Student: A tryptophan sits beside leucines and a valine in the helical site on our target, hemerythrin from Burkholderiales.

The target sequence is MHTAAAPQDLTWTDAFLVGYDPMDVTHREFVDILGALLKADDEQMLAHLQALIEHSERHFSQEEHYMNSTAFPARECHTNEHNAVLGSMRDVAAYLQNGGDPSEARRLAAELARWFPSHTDYLDASLAQWVAKKQLGAVPIVVRRGMANHEAD

The starting minibinder is QREFRSVGELFAEIYERSLRNTAKAAELLAREMAEDPDVSAEEVEAYRRYAEILRRRAEELRRELQ

Folding the sequences together gives this model.
């Protein structure tokens, strides 16, 4: 009899790479922090969750900056998903602060571990490809614009 | 004031929404790429087919949650 795989461990592998170094660095950090949350004991659960929330706030804010600065077509869809996930983390943190059962934070960590690879494979990978393309085209615009403006030589 | 639901209920909604968001993102990217001369028609069609797959999966999950 087989059971569905439960993400009891999460460690970084190259399968997480999206191919844009600043995002890959932040994603590596997210995996490390989430992995620690998956292994946290009850007394440390809230502290680990708060660390993940703080990292996620910076992580998602950086991605929103990339989306805005490159006019990423799917920005709103991406931001909506980030907000929903961040909201779930905040709801569980509030629950723990009010004396809630740490088992809900363990379940949250497992669900985030299932969510994150799918999110990176689809939404983050498309953003990374978009940003990389725009950065190649963002080689000094003054040089390229000058060439276009002076085509008559 | 808002009652906490279980993590299972929260993520059931999040997973279904994620599929729909990703399908919409794929459609938006396909529309933008279709106007880009550096992007092949095959690449654009791949994004559209992917969006269709994701929408189908989201509908299946929504029915399972009923």
């Amino acid at each position: 009899m087989h059971t569905a795989a439960a993400p009891q461990d999460l460690t970084w592998t190259d399968a997480f790479l999206v191919g844009y170094d600043p995002m890959d660095v932040t994603h590596r950090e997210f995996v490390d922090i989430l992995g620690a949350l998956l292994k946290a004991d009850d007394e440390q659960m809230l502290a680990h969750l708060q660390a993940l929330i703080e990292h996620s706030e910076r992580h998602f804010s950086q991605e929103e900056h990339y989306m805005n600065s490159t006019a990423f077509p799917a920005r709103e869809c991406h931001t909506n998903e980030h907000n929903a996930v961040l909201g779930s983390m905040r709801d569980v943190a509030a629950y723990l602060q009010n004396g809630g059962d740490p088992s809900e934070a363990r379940r949250l960590a497992a669900e985030l571990a299932r969510w994150f690879p799918s999110h990176t494979d689809y939404l983050d990978a498309s953003l990374a490809q978009w940003v990389a393309k725009k950065q190649l085209g963002a080689v000094p615009i003054v040089v390229r614009r000058g060439m276009a403006n002076h085509e008559a030589d | 004031q808002r009652e906490f639901r279980s993590v299972g209920e929260l993520f059931a909604e999040i997973y279904e929404r994620s599929l729909r968001n990703t399908a919409k993102a794929a459609e938006l990217l396909a529309r933008e790429m279709a106007e880009d001369p550096d992007v092949s028609a095959e690449e654009v069609e791949a994004y559209r087919r992917y969006a269709e797959i994701l929408r189908r999966r989201a509908e299946e999950l929504r029915r399972e949650l009923q």

How do they meet?

Tutor: That tryptophan is the target's W115. The binder's first helix runs along the site, from target E104 and L108 at one end to P73 and W130 at the other. All the structures and binding effects we discuss are computed predictions rather than measurements.

Student: What do the binder swaps F11L/L28F/D36Q do?

Tutor: The calculation strongly disfavors them. Originally, binder F11 rests against target L108, E111 and L112, L28 meets target P73, and D36 forms a salt bridge with target K133. The candidate has no reliable placement, and the three effects cannot be separated.

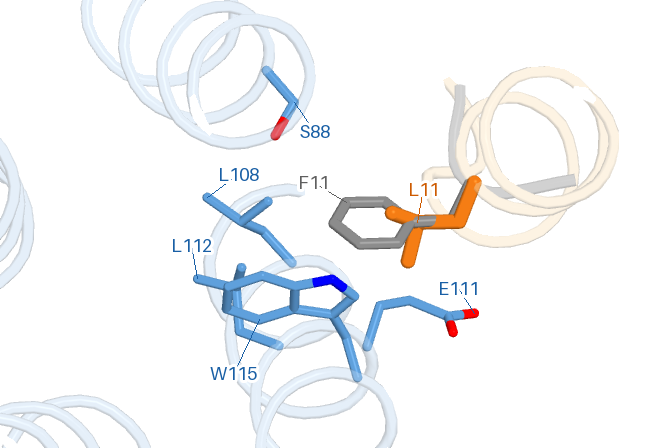
F11L overlaid on the earlier pose near target L108 and L112, with the old side chain gray, the new orange and target residues blue. Each close-up shows one of several predicted models, with close polar atoms joined by dashes; the text goes by what most predictions agree on, which may be fewer bonds.

Student: And I14T/L29V/V39A?

Tutor: Predicted binding is much weaker. Binder I14 covers target A84 and V85, L29 covers target F72 and P73, and V39 has no lasting contact. Smaller side chains may leave both nonpolar patches poorly covered, though the new pose is uncertain.

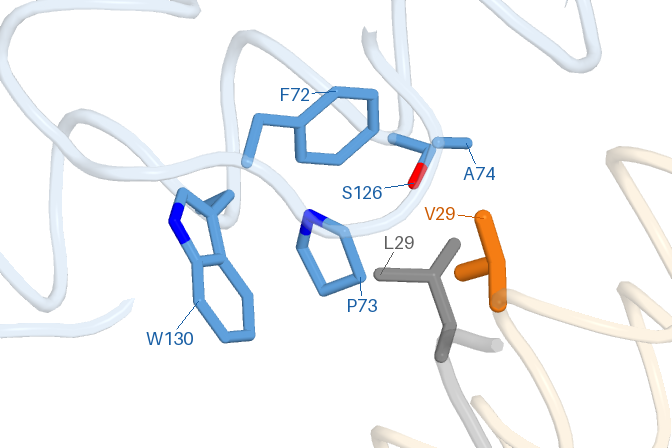
L29V with target F72, P73 and W130.

Student: How does F4N/L29R fare?

Tutor: It is heavily disfavored by the calculation, with no dependable pose. Binder F4 normally lies against target V92, Y95 and E104. Both swaps put polar groups where hydrophobic ones meet the target, which plausibly costs packing at both ends.

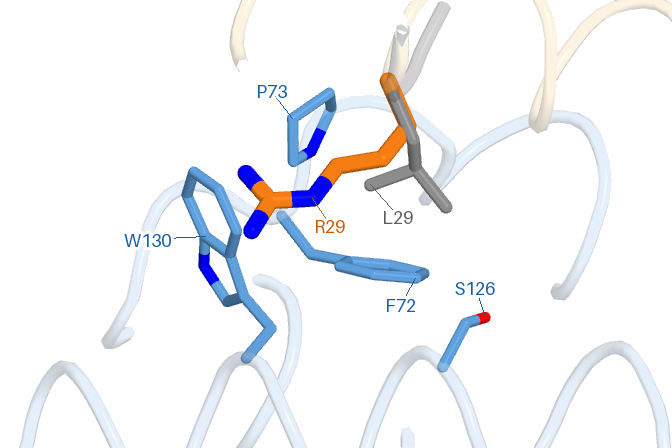
L29R overlaid on the earlier pose, with target F72, P73 and W130.

Student: What about V7F alone?

Tutor: It is predicted to bind more weakly. Binder V7 fits against target E104, R107 and L108, with a backbone hydrogen bond to E104. The ring instead reaches target D91, V92, Y95 and E104 in a shifted pose, and binder F4 loses V92 and E104. The two phenylalanines seem to compete for one patch.

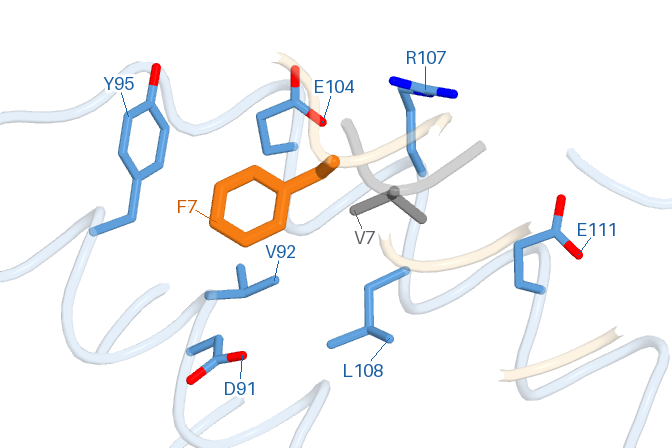
V7F among target V92, Y95, E104 and L108.

Student: And F4V/V7K?

Tutor: The calculation disfavors that pair sharply and cannot place the binder with confidence. Losing the ring beside target Y95 could hurt, as could bringing a positive charge near target R107 and L108.

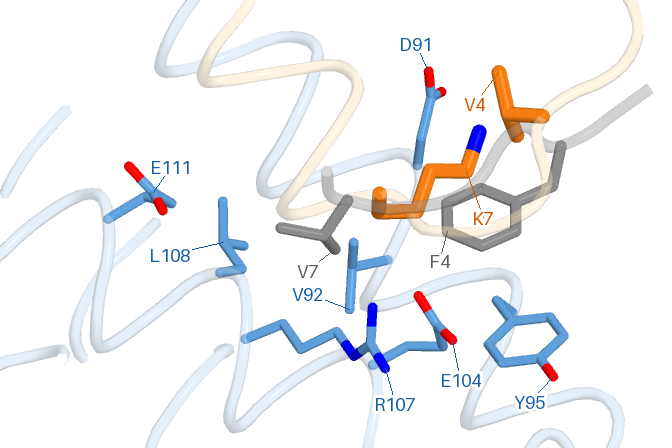
V7K and F4V with target Y95, E104, R107 and L108.

Student: What happens with F4W/R17K/L28N?

Tutor: Much weaker binding is predicted, again without a trustworthy pose. Tryptophan may be too bulky for F4's place beside target Y95, and asparagine offers target P73 less nonpolar surface than leucine. Binder R17 only grazes target A84 to begin with.

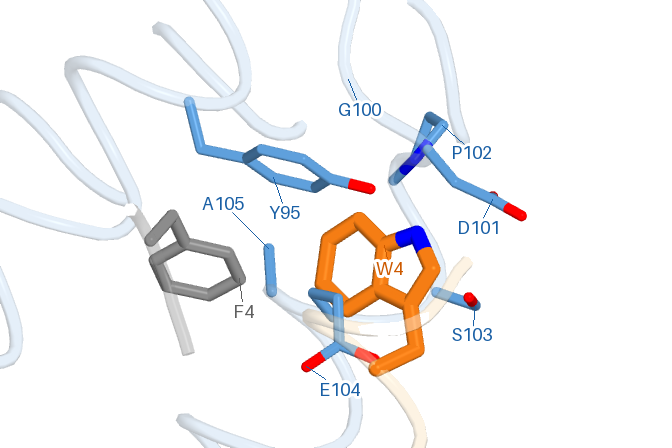
F4W overlaid on the earlier pose, near target Y95, P102 and E104.

Student: What of N21Y/A25L/E32I?

Tutor: This candidate is strongly disfavored by the calculation. Binder N21 touches target C77, A25 skims target A74, C77 and L123, and E32 meets target P73 and W130. Extra bulk around C77 might obstruct docking, but there is no reliable pose to check.

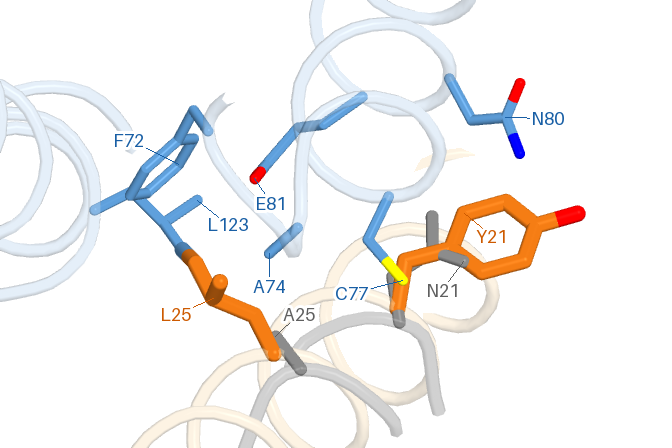
A25L and N21Y with target A74, C77 and L123.

Student: And S6G/F11W?

Tutor: It is predicted to bind more tightly and becomes the best design so far. Binder W11 keeps phenylalanine's contacts with target L108, E111 and L112, adds V85, S88 and W115, and hydrogen-bonds to S88. The larger indole probably fills this hydrophobic pocket better while supplying an NH donor. Position 6 only brushes target E104 either way, though neither swap is tested alone.

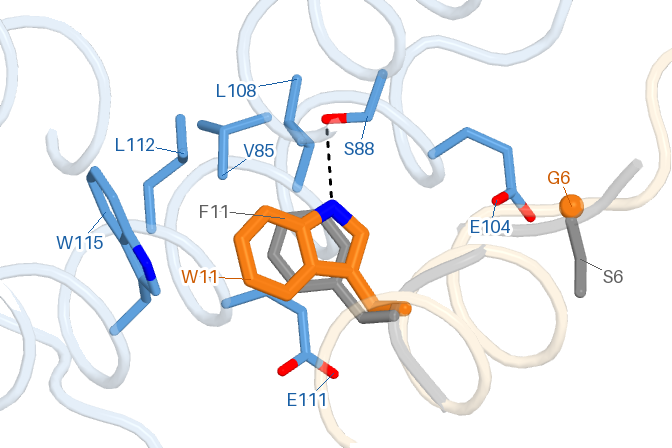
F11W and S6G with target V85, S88, E104 and W115.

Student: Building on that, what does R49E do?

Tutor: Predicted binding is essentially unchanged, so R49 stays. Neither side chain holds a steady target contact, which may explain why reversing the charge matters little.

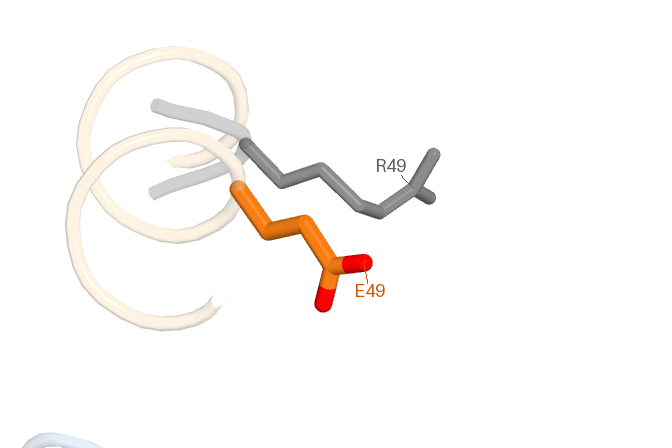
R49E, with no target residue near enough to draw.

Student: And L28Q?

Tutor: The calculation disfavors it. Leucine sits against target P73, whereas glutamine merely skims P73, A74 and C77. The nonpolar proline ring apparently prefers a hydrocarbon neighbor.

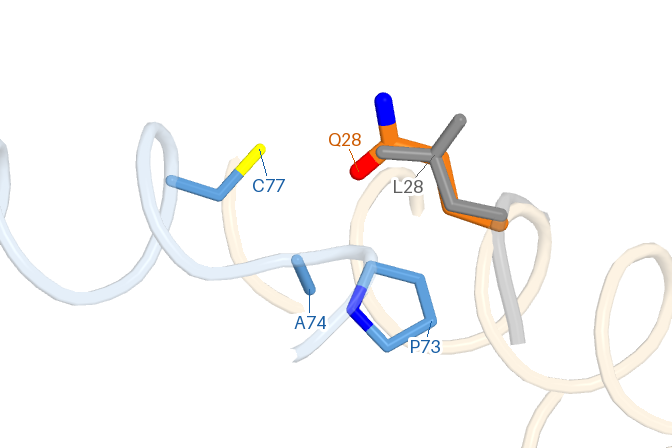
L28Q beside target P73, A74 and C77.

Student: How about W11G/Y15W/Y47L?

Tutor: It is predicted to bind far more weakly. Glycine vacates the pocket, and the pose moves. Binder W15 reaches target W115 and S118 but lacks tyrosine's hydrogen bonds to E111, while L47 gives up most of the contact with target V143 and M147. The empty pocket is a likely contributor.

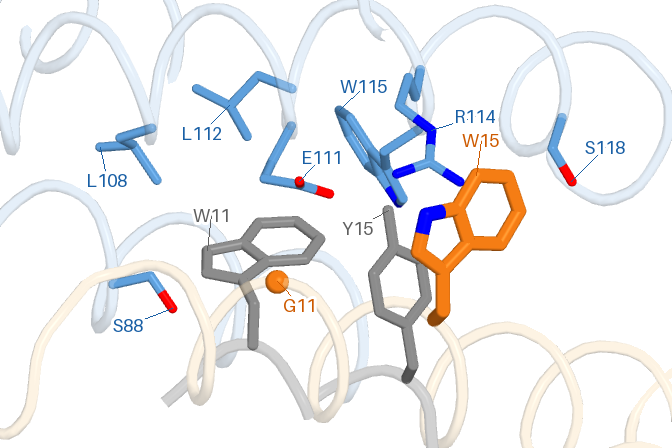
Y15W and W11G with target L108, E111, R114 and W115.

Student: What comes of A23L/E32L/V39I?

Tutor: The calculation favors it, making this the best design so far. The swapped residues' contacts don't explain why: L23 and I39 have no steady partner on the target, and L32 hardly reaches target P73, where glutamate meets both P73 and W130. The binder does shift, bringing its L28 and L29 onto target A74.

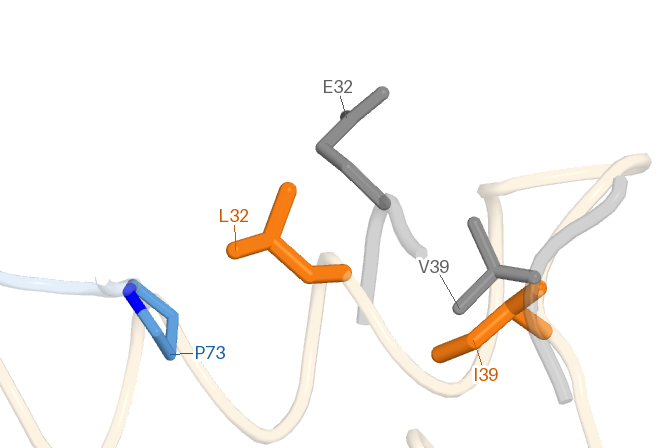
E32L and V39I with target P73, the old binder overlaid on the new pose.

Student: From there, S18H/T22S?

Tutor: Predicted binding becomes far weaker. Binder H18 retains serine's hydrogen bond to target E81 and adds contacts with S118 and H119, while S22 meets target Y122. Yet the pose shifts, and binder A25, L29 and A46 lose their respective contacts with target C77, A74 and W130. Histidine may be too large here, wedging the surfaces apart.

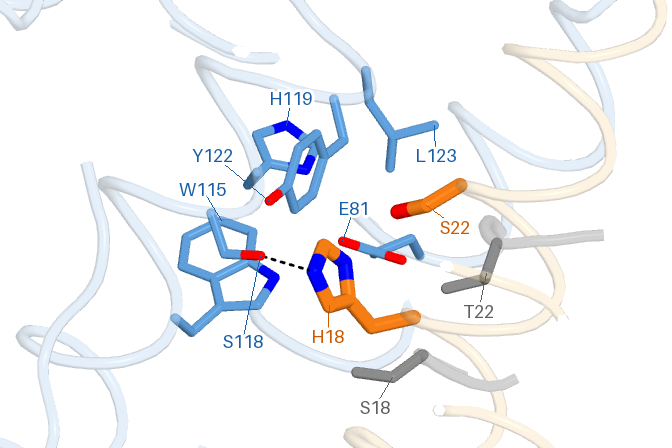
S18H and T22S with target E81, S118, H119 and Y122, the old binder overlaid on the new pose.

Student: And L29M/E64Q?

Tutor: That pair is disfavored by the calculation. Methionine touches target P73 and A74 just as leucine does, but neutral Q64 loses the salt bridge to target R114. That loss may matter, as may the packing lost elsewhere at target L123 and W130.

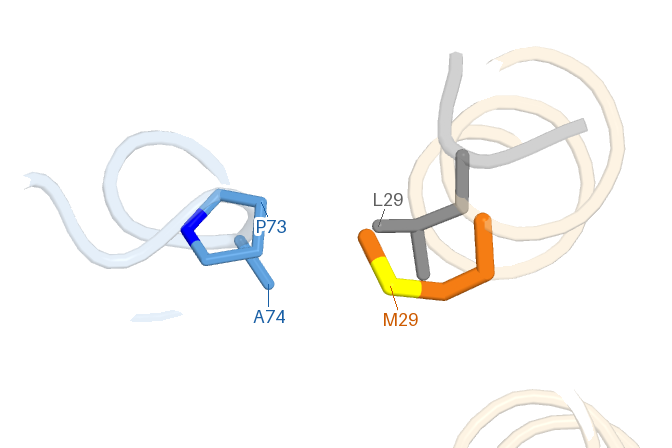
L29M beside target P73 and A74.

Student: What does W11N do?

Tutor: It is predicted to bind much more weakly. Asparagine hydrogen-bonds to target E111 but abandons V85, S88, L108, L112 and W115. This single swap isolates position 11, and suggests that a polar bond cannot replace a large buried ring.

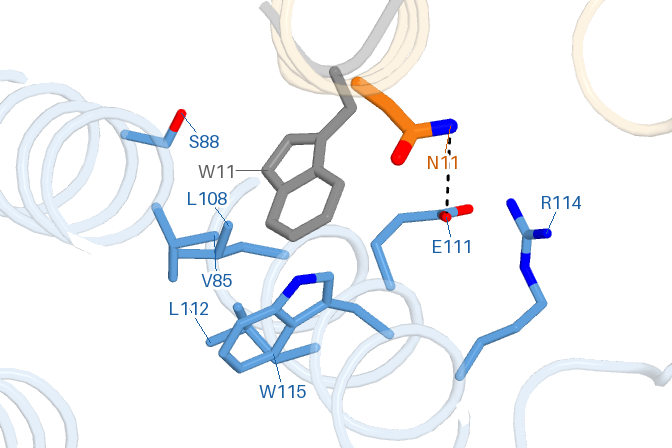
W11N among target S88, L108, E111 and W115.

Student: And G8V?

Tutor: Tighter binding is predicted, so V8 joins the best design so far. Glycine has no steady contact, while valine leans on target R107. The pose adjusts, bringing binder Y15 against target E111 and binder D38 onto target W130 and K133, though some contacts with target A74 and C77 go. Added packing could explain the gain, and replacing glycine may also steady the helix.

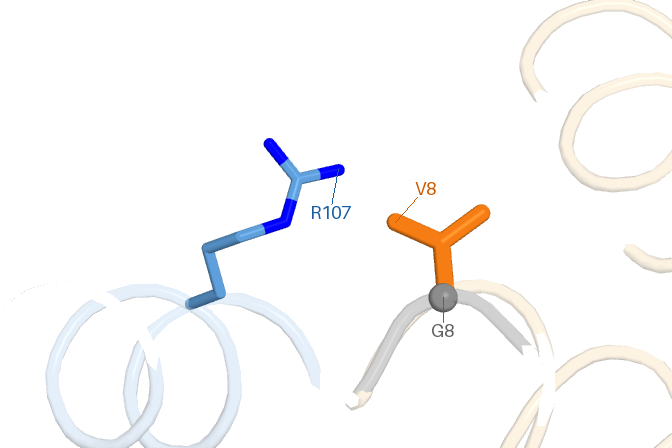
G8V beside target R107.

Student: How does R2Y/D36P/R57I compare?

Tutor: It is predicted to bind more weakly. Binder Y2 gains target A94 and Y95, but I57 loses arginine's salt bridge to target E111. P36 makes no lasting contact, and nearby binder D38 loses its hold on target W130 and K134, perhaps because proline reshapes the loop.

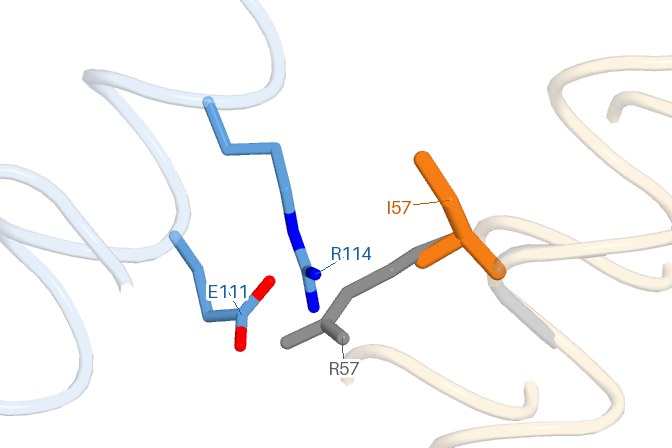
R57I with target E111 and R114.

Student: What about E35D/R49E?

Tutor: The calculation has no real preference, and the swaps are not kept. Binder position 35 stays off the target. Position 49 now lies against target Y122 with either side chain, and glutamate adds a hydrogen bond. Binder R57 trades target E111 for bonds to R114 and S118, so gains and losses may cancel.

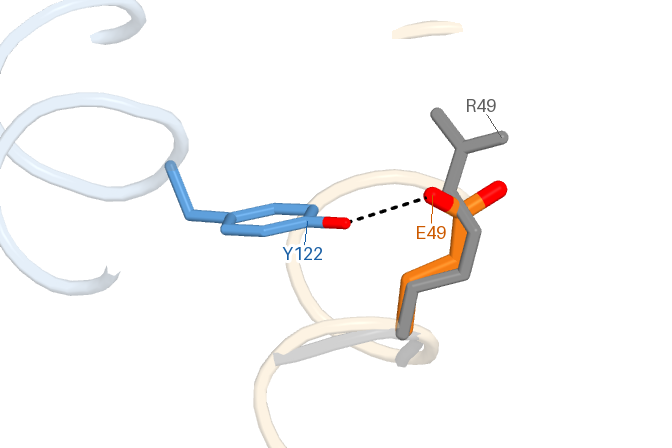
R49E beside target Y122.

Student: And R17K/D38R/E64D?

Tutor: The calculation disfavors this candidate. Binder R38 loses aspartate's contacts with target W130, K133 and K134, plausibly repelled by the lysines. The shorter D64 loses the salt bridge that E64 now makes with target R107, and K17 gives up only a faint touch on target A84.

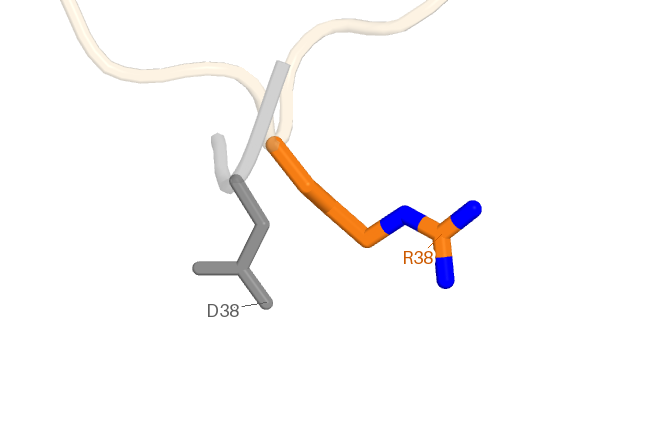
D38R, the old binder overlaid on the new pose, with no target residue near enough to draw.

Student: Which design is best overall?

Tutor: The one carrying S6G/G8V/F11W/A23L/E32L/V39I, which is predicted to bind far more tightly than the start, with a confidently modelled interface.

Its sequence is QREFRGVVELWAEIYERSLRNTLKAAELLARLMAEDPDISAEEVEAYRRYAEILRRRAEELRRELQ

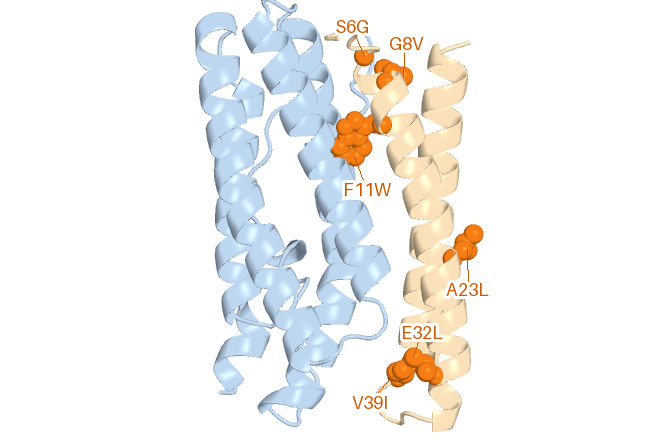
The final complex, with the target pale blue, the binder pale orange and side chains that differ from the start as orange spheres.

Student: So what does this target want from a binder?

Tutor: The predictions most clearly favor a large aromatic at binder position 11, where tryptophan lies among target V85, L108, L112 and W115 and bonds to S88. Nearby they favor phenylalanine at 4 against target Y95, and compact valines at 7 and 8 against target R107. Further along, the favored design has hydrophobic I14 on target A84, small S18 bonding to target E81, and leucines at 28 and 29 toward target P73.

On the second helix, binder Y47 and Y50 combine packing with hydrogen bonds to target H78, S126 and E81. Binder D38, R57 and E64 pair with the opposite charges of target K134, E111 and R107, though these are only changed in combined swaps.

The predictions argue against a small residue at 11, a bulky ring at 7 and a polar residue at 28. Less directly, they also discourage crowding target C77 and E81, or breaking those salt bridges.